User: The target is a bromodomain-containing protein: EQTPLQEALNQLIRQLQRKDPSAFFSFPVTDLVAPGYSSIIKRPMDFSTMKDKVKKECYKSLDELMVDFKIMCENAMIYNKPDTIYHKAARKLLHSGMKILSQVCIE

The starting minibinder is: MKKEVKKLLKEVEKEAEKLSPKKKAQAQEMLSRIREEFKDAAEEDDEEGFENMLKALRFLLEVIQN

The two are predicted to dock like this:
């Protein structure tokens, strides 16, 4: 039904998403919830978009997913000031997620 | 949690219909992605997916009502 790559990427997204227990990054950020977001952030990304890209076979490798994951976290750190809950959550998610991703690449 | 997601989706969609056209379009962008994920989660009985949807929907409802 799914390719081996699709299965691996979906499992990886699940592991990464568990590091976001507040679900801050589960769905797209829009200007309704974040004023001025689209004028500041040029390549928005979130876990649901990553899952859709897996479904449509837009990723050719783990590295491409890793790039989108980094962009997602970095967007939140750009838009939100360092003292905010969202900035801190993004920084923590980035560190935890890159640890998971580096372990997959080593094995 | 499937029934809770269905109920909250209907409530948020109803509240979104009350918004100005611009704000309604912004809400629908998020809601359409949640609806797509709901279909997949329902097929797989993905309880973690439902929980994430509930958190997102509760937040969106709060934003719409303020």
């Amino acid at each position: 039904e799914q390719t081996p790559l699709q299965e691996a990427l979906n499992q990886l997204i699940r592991q990464l998403q568990r590091k976001d227990p507040s679900a801050f990054f589960s769905f797209p950020v829009t200007d309704l919830v974040a004023p001025g977001y689209s004028s500041i952030i040029k390549r928005p990304m979130d876990f649901s978009t990553m899952k859709d890209k897996v479904k449509k076979e837009c990723y050719k490798s783990l590295d491409e997913l890793m790039v989108d994951f980094k962009i997602m976290c970095e967007n939140a750190m750009i838009y939100n000031k360092p003292d905010t809950i969202y900035h801190k959550a993004a920084r923590k998610l980035l560190h935890s997620g890159m640890k998971i991703l580096s372990q997959v690449c080593i094995e | 949690m499937k029934k809770e997601v269905k109920k909250l989706l209907k409530e948020v969609e109803k509240e979104a219909e009350k918004l100005s056209p611009k704000k309604k379009a912004q809400a629908q962008e998020m809601l359409s992605r949640i609806r797509e994920e709901f279909k997949d989660a329902a097929e797989e009985d993905d309880e973690e997916g439902f929980e994430n949807m509930l958190k997102a929907l509760r937040f969106l409802l709060e934003v719409i009502q303020n």

Model: All structures and binding outcomes here are computed from models of the complex, not measured.

User: Is Q26→S good or bad for binding?

Model: Neither, by prediction. In helix 2, binder Q26 rests against target D31 and L32 and hydrogen-bonds to the L32 backbone. Serine keeps that bond and trades the D31 contact for a hydrogen bond to target T30, which may compensate. Q26 stays.

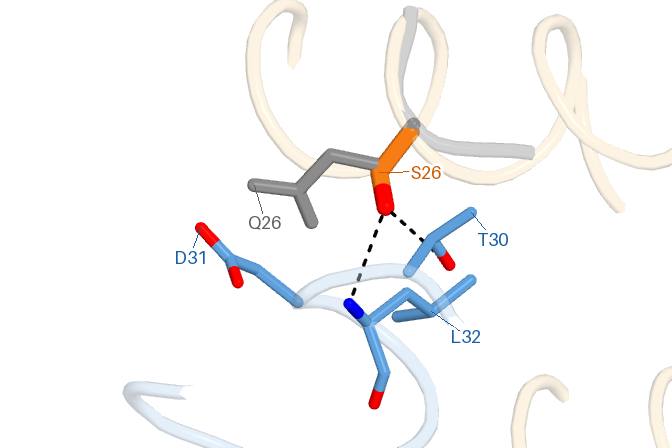
Q26→S beside target T30, D31 and L32, with the old side chain gray, the new one orange and target residues blue. Throughout, dashed lines are the polar contacts of just the one model drawn; a bond that most other predictions lack is treated as absent in the text.

User: Does the V63→M variant gain or lose affinity?

Model: It loses predicted affinity. In helix 3, binder V63 touches target L32 and V33, whereas methionine touches only V33. The longer chain seems to fit this hydrophobic patch less well.

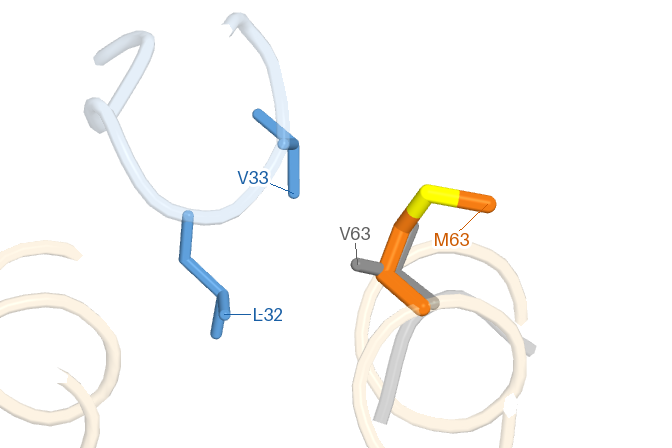
V63→M beside target L32 and V33.

User: Were the binder to carry L60→A, how would it fare?

Model: Likely worse than the parent sequence, the best design so far. In helix 3, binder L60 only grazes target L32 and V33, and alanine makes no lasting contact. Binder E29 and M30 also lose their contacts with target T30 and F27, so leucine may help position the helices.

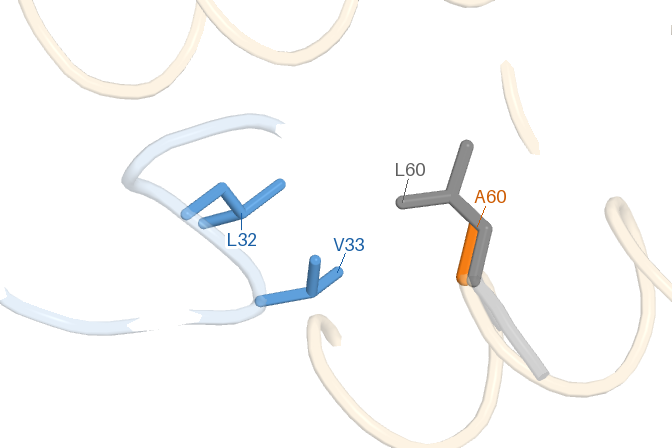
L60→A near target L32 and V33.

User: Are K6→E, R33→K, D40→E and M53→I together good or bad for binding?

Model: Bad, by prediction. In helix 2, lysine keeps binder R33's packing against target F27 and P28 but loses its hydrogen bonds to T49 and the S48 backbone. Binder E40 still pairs with target K55, I53 still meets target F27, and position 6 stays off the interface. Binder E36 gains a salt bridge to target K55, while E29 leaves target T30. The lost hydrogen bonds are a plausible cause, but no mutation is isolated.

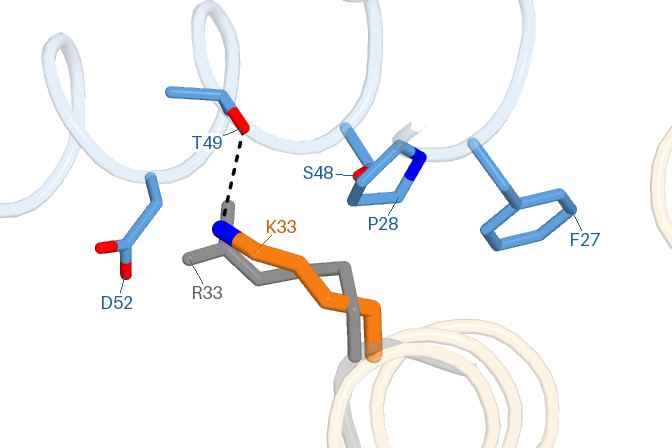
R33→K beside target F27, P28, S48 and T49.

User: Does Q26→R gain or lose affinity?

Model: It loses a great deal of predicted affinity. Glutamine sits against target D31 and L32, but the arginine variant cannot be placed reliably on the target. Arginine may be too bulky here, though there are no contacts to confirm that.

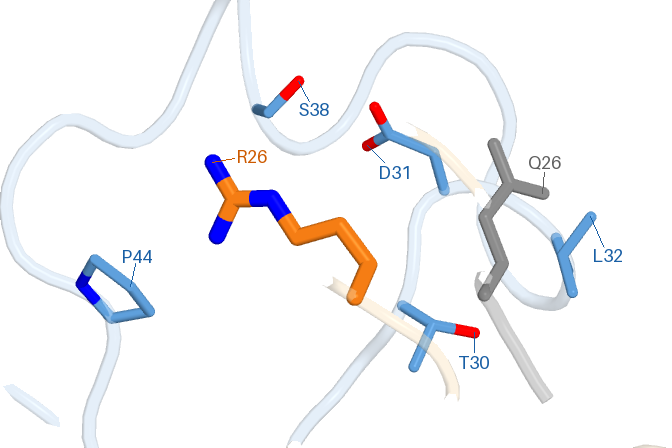
Q26→R with target T30, D31 and L32.

User: How would the binder fare with A56→E?

Model: Likely far worse than the parent sequence. In helix 3, binder A56 lies against target F27, and with glutamate no dependable binding arrangement emerges. A larger, charged group probably suits this spot beside an aromatic ring poorly.

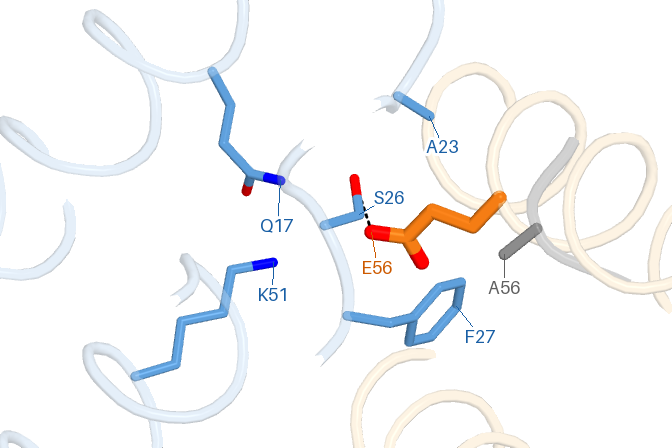
A56→E with target A23, S26 and F27.

User: Is F59→R good or bad for binding?

Model: Good, by prediction. In helix 3, binder F59 leans on target V33. Arginine instead lies against target F24 and hydrogen-bonds to the S22 and A23 backbones, while binder E29 loses contact with target T30. Arginine's donor groups suit backbone carbonyls, which may explain the gain. This variant becomes the parent sequence.

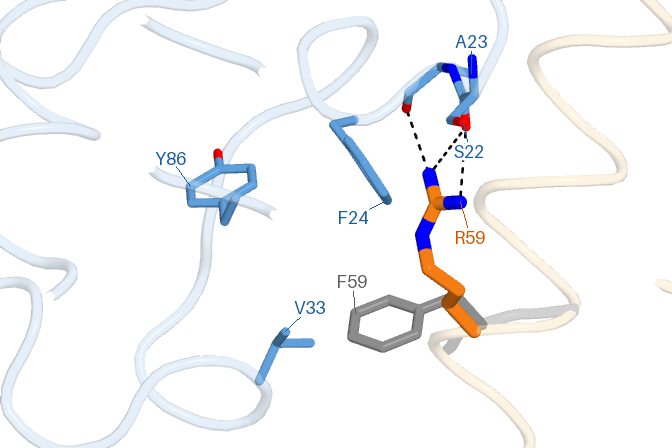
F59→R among target S22, A23, F24 and V33.

User: Does V63→A gain or lose affinity?

Model: Neither; predicted affinity is conserved. Like valine, alanine touches target L32 and V33, so a small side chain appears sufficient. The parent sequence keeps V63.

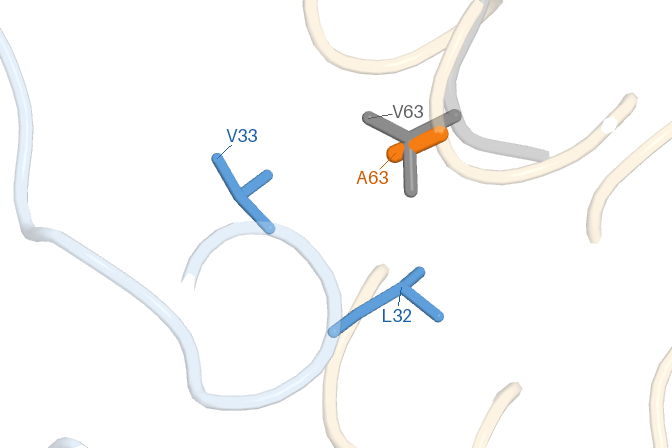
V63→A beside target L32 and V33.

User: Were the binder to carry Q26→D, how would it fare?

Model: Likely on par with the parent sequence. Aspartate shifts from target D31 to T30 but keeps the packing and backbone hydrogen bond at L32, which may be enough. Binder E29 also regains target T30. The mutation is not carried forward.

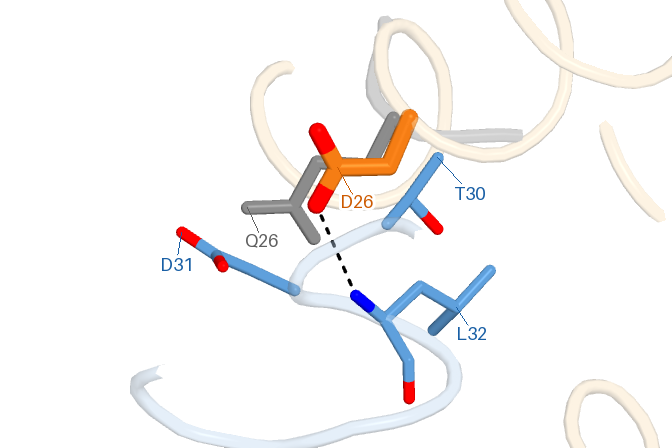
Q26→D beside target T30, D31 and L32.

User: Is Q26→T good or bad for binding?

Model: Bad, in the prediction. Threonine touches target T30 and L32, and binder M30 gains contact with T30, but the hydrogen bond to the L32 backbone disappears. Serine and aspartate both keep that bond, so threonine's branching may spoil the geometry.

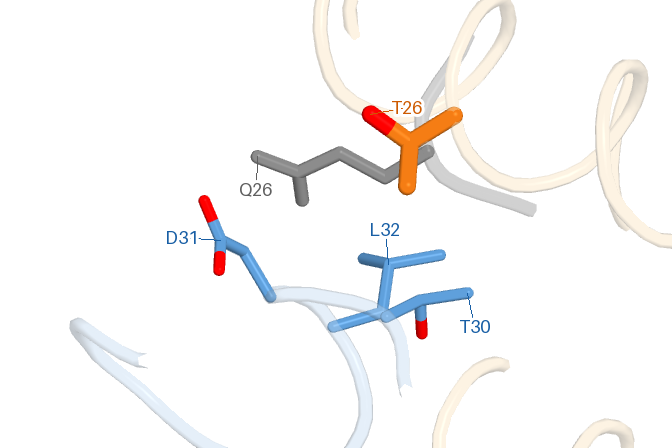
Q26→T beside target T30, D31 and L32.

User: Does the binder gain or lose affinity with K55→N?

Model: Predicted affinity falls sharply. In helix 3, binder K55 stretches along target S22 and A23 and hydrogen-bonds to the P21 backbone. Asparagine only skims these residues, and binder E37 stops packing against target K51. Reaching this loop probably takes lysine's length.

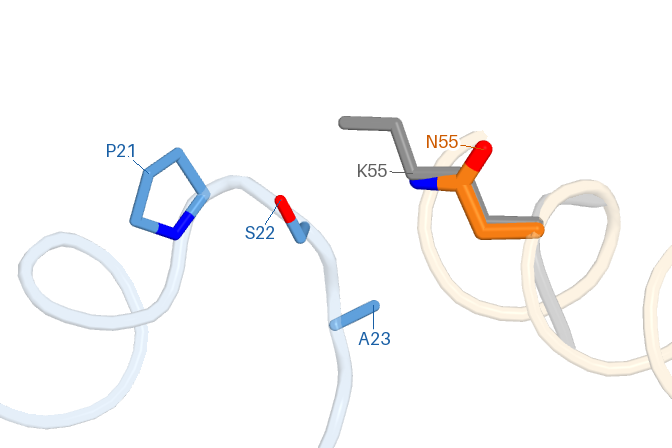
K55→N beside target P21, S22 and A23.

User: How would an M30→Y variant fare?

Model: Likely level with the parent sequence. In helix 2, tyrosine keeps methionine's contact with target F27 and adds target T30, while binder L60 settles against target L32. However, binder Q26 loses its D31 contact and L32 hydrogen bond, and binder R33 leaves F27. Gains and losses may cancel, and M30 stays.

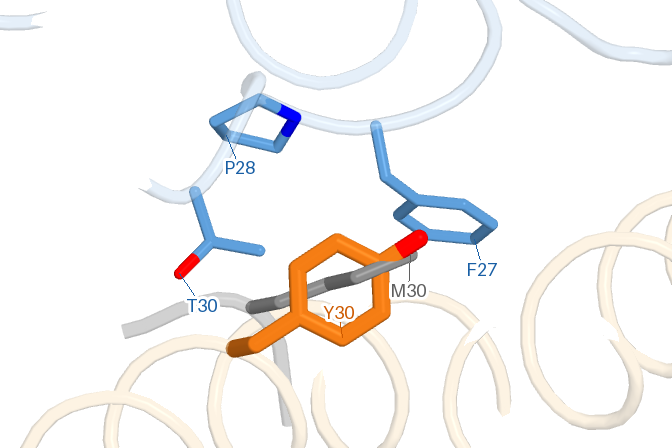
M30→Y beside target F27, P28 and T30.

User: Are A25→S, M30→T, R33→H and V63→A together good or bad for binding?

Model: Good, by prediction. Binder T30 exchanges methionine's packing against target F27 for a hydrogen bond to the P28 backbone. Binder H33 nestles against target F27, P28, S48 and T49, bonding to S48 in place of arginine's bonds to T49 and the S48 backbone. Binder S25 stays off the interface, and A63 still touches target L32 and V33.

Binder E29 also regains target T30, and binder E36 swaps its closeness to the like-charged target D52 for a salt bridge with target K55. Better polar pairing may explain the gain, though no single mutation can take the credit. All four enter the parent sequence.

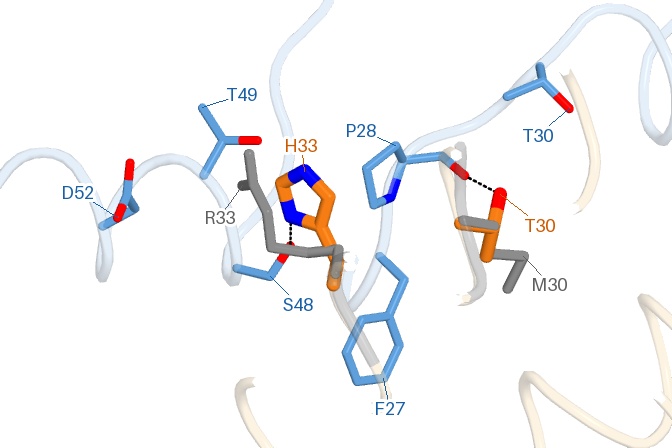
R33→H and M30→T near target F27, P28, S48 and T49.

User: Does a variant with K23→L, E29→H, D40→E and R59→M gain or lose affinity?

Model: Neither; modeled affinity holds. Binder M59 gives up arginine's contacts with target S22, A23 and F24 for V33. In helix 2, L23 touches target D31 as well as L32, H29 moves from target T30 to P28, and E40 keeps the bridge to target K55. Binder L19 gains target L32 and binder K22 bonds to target S38, while Q26 leaves L32 for target T30. The new contacts may offset the lost bonds, and the parent sequence is unchanged.

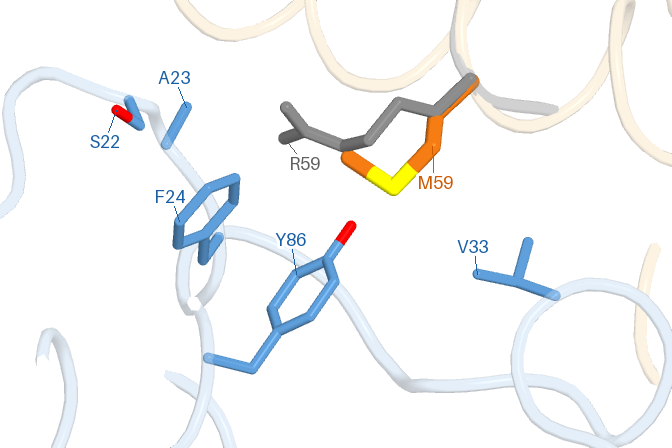
R59→M among target S22, A23, F24 and V33.

User: Were the binder to carry T30→M, H33→R, R59→F and A63→V, how would it fare?

Model: Likely far worse than the parent sequence. These mutations restore starting residues. Binder M30 and F59 return to target F27 and V33, losing the backbone bonds to P28, S22 and A23. Binder R33 packs where histidine does but without the S48 bond, and V63 keeps the same partners. Binder E36 leaves target K55 and again nears D52. The combined loss of polar pairing probably matters.

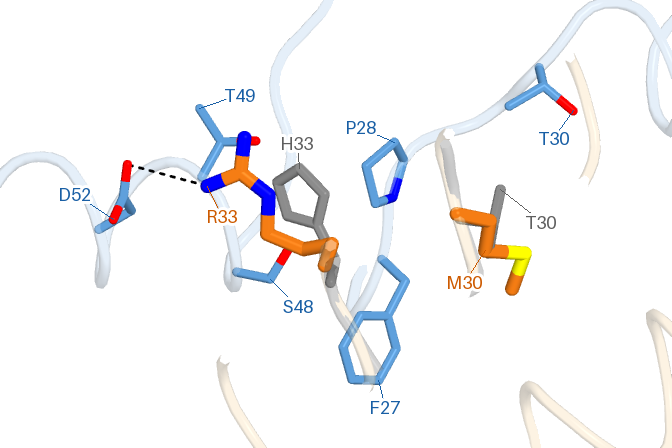
H33→R and T30→M near target F27, P28, S48 and T49.

User: Is R59→E good or bad for binding?

Model: Very bad, by prediction. Glutamate touches target V33 and hydrogen-bonds to Y86, but loses arginine's F24 contact and its bonds to the S22 and A23 backbones. Binder K55 also slips off target S22. Since methionine is tolerated here alongside other mutations, negative charge near the loop's carbonyls may add to the cost of the missing bonds.

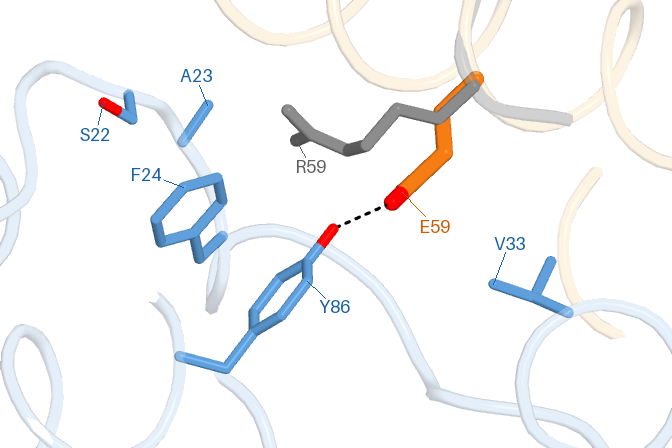
R59→E among target S22, A23, F24, V33 and Y86.

User: Which design is best overall?

Model: The one carrying A25→S, M30→T, R33→H, F59→R and V63→A, which has a confidently modeled interface and is predicted to bind far better than the start: MKKEVKKLLKEVEKEAEKLSPKKKSQAQETLSHIREEFKDAAEEDDEEGFENMLKALRRLLEAIQN

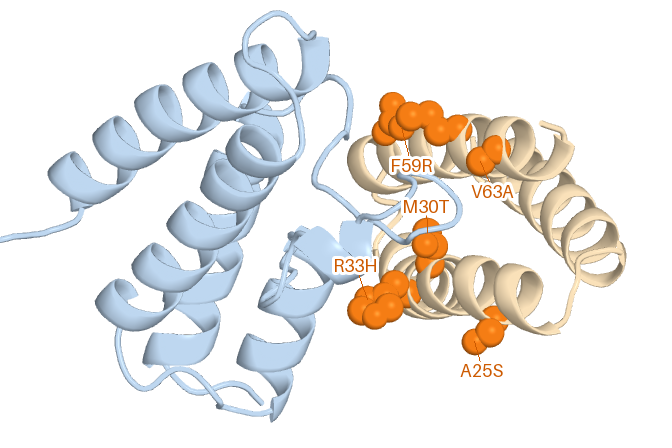
The final complex, with the target pale blue, the binder pale orange and side chains that differ from the start as orange spheres.

User: What does this target want from a binder?

Model: The predictions favor packing around target F27, supplied by binder H33, I34, E37, M53 and a small A56, together with hydrogen bonds to the target's loop backbone. Long, positive donors at binder positions 55 and 59 suit target P21 through F24. Binder T30 and H33 are favored as part of a group, bonding to target P28 and S48.

Near target L32, position 26 accepts glutamine, serine or aspartate, position 63 suits alanine or valine, and L60 seems to give support. Acidic binder residues meet the target's positive charges: E36 and D40 pair with target K55, E37 with K51, and E48 with R18.

The predictions argue against glutamate at 56 or 59, arginine or threonine at 26, methionine at 63, and shortening binder K55 to asparagine or L60 to alanine.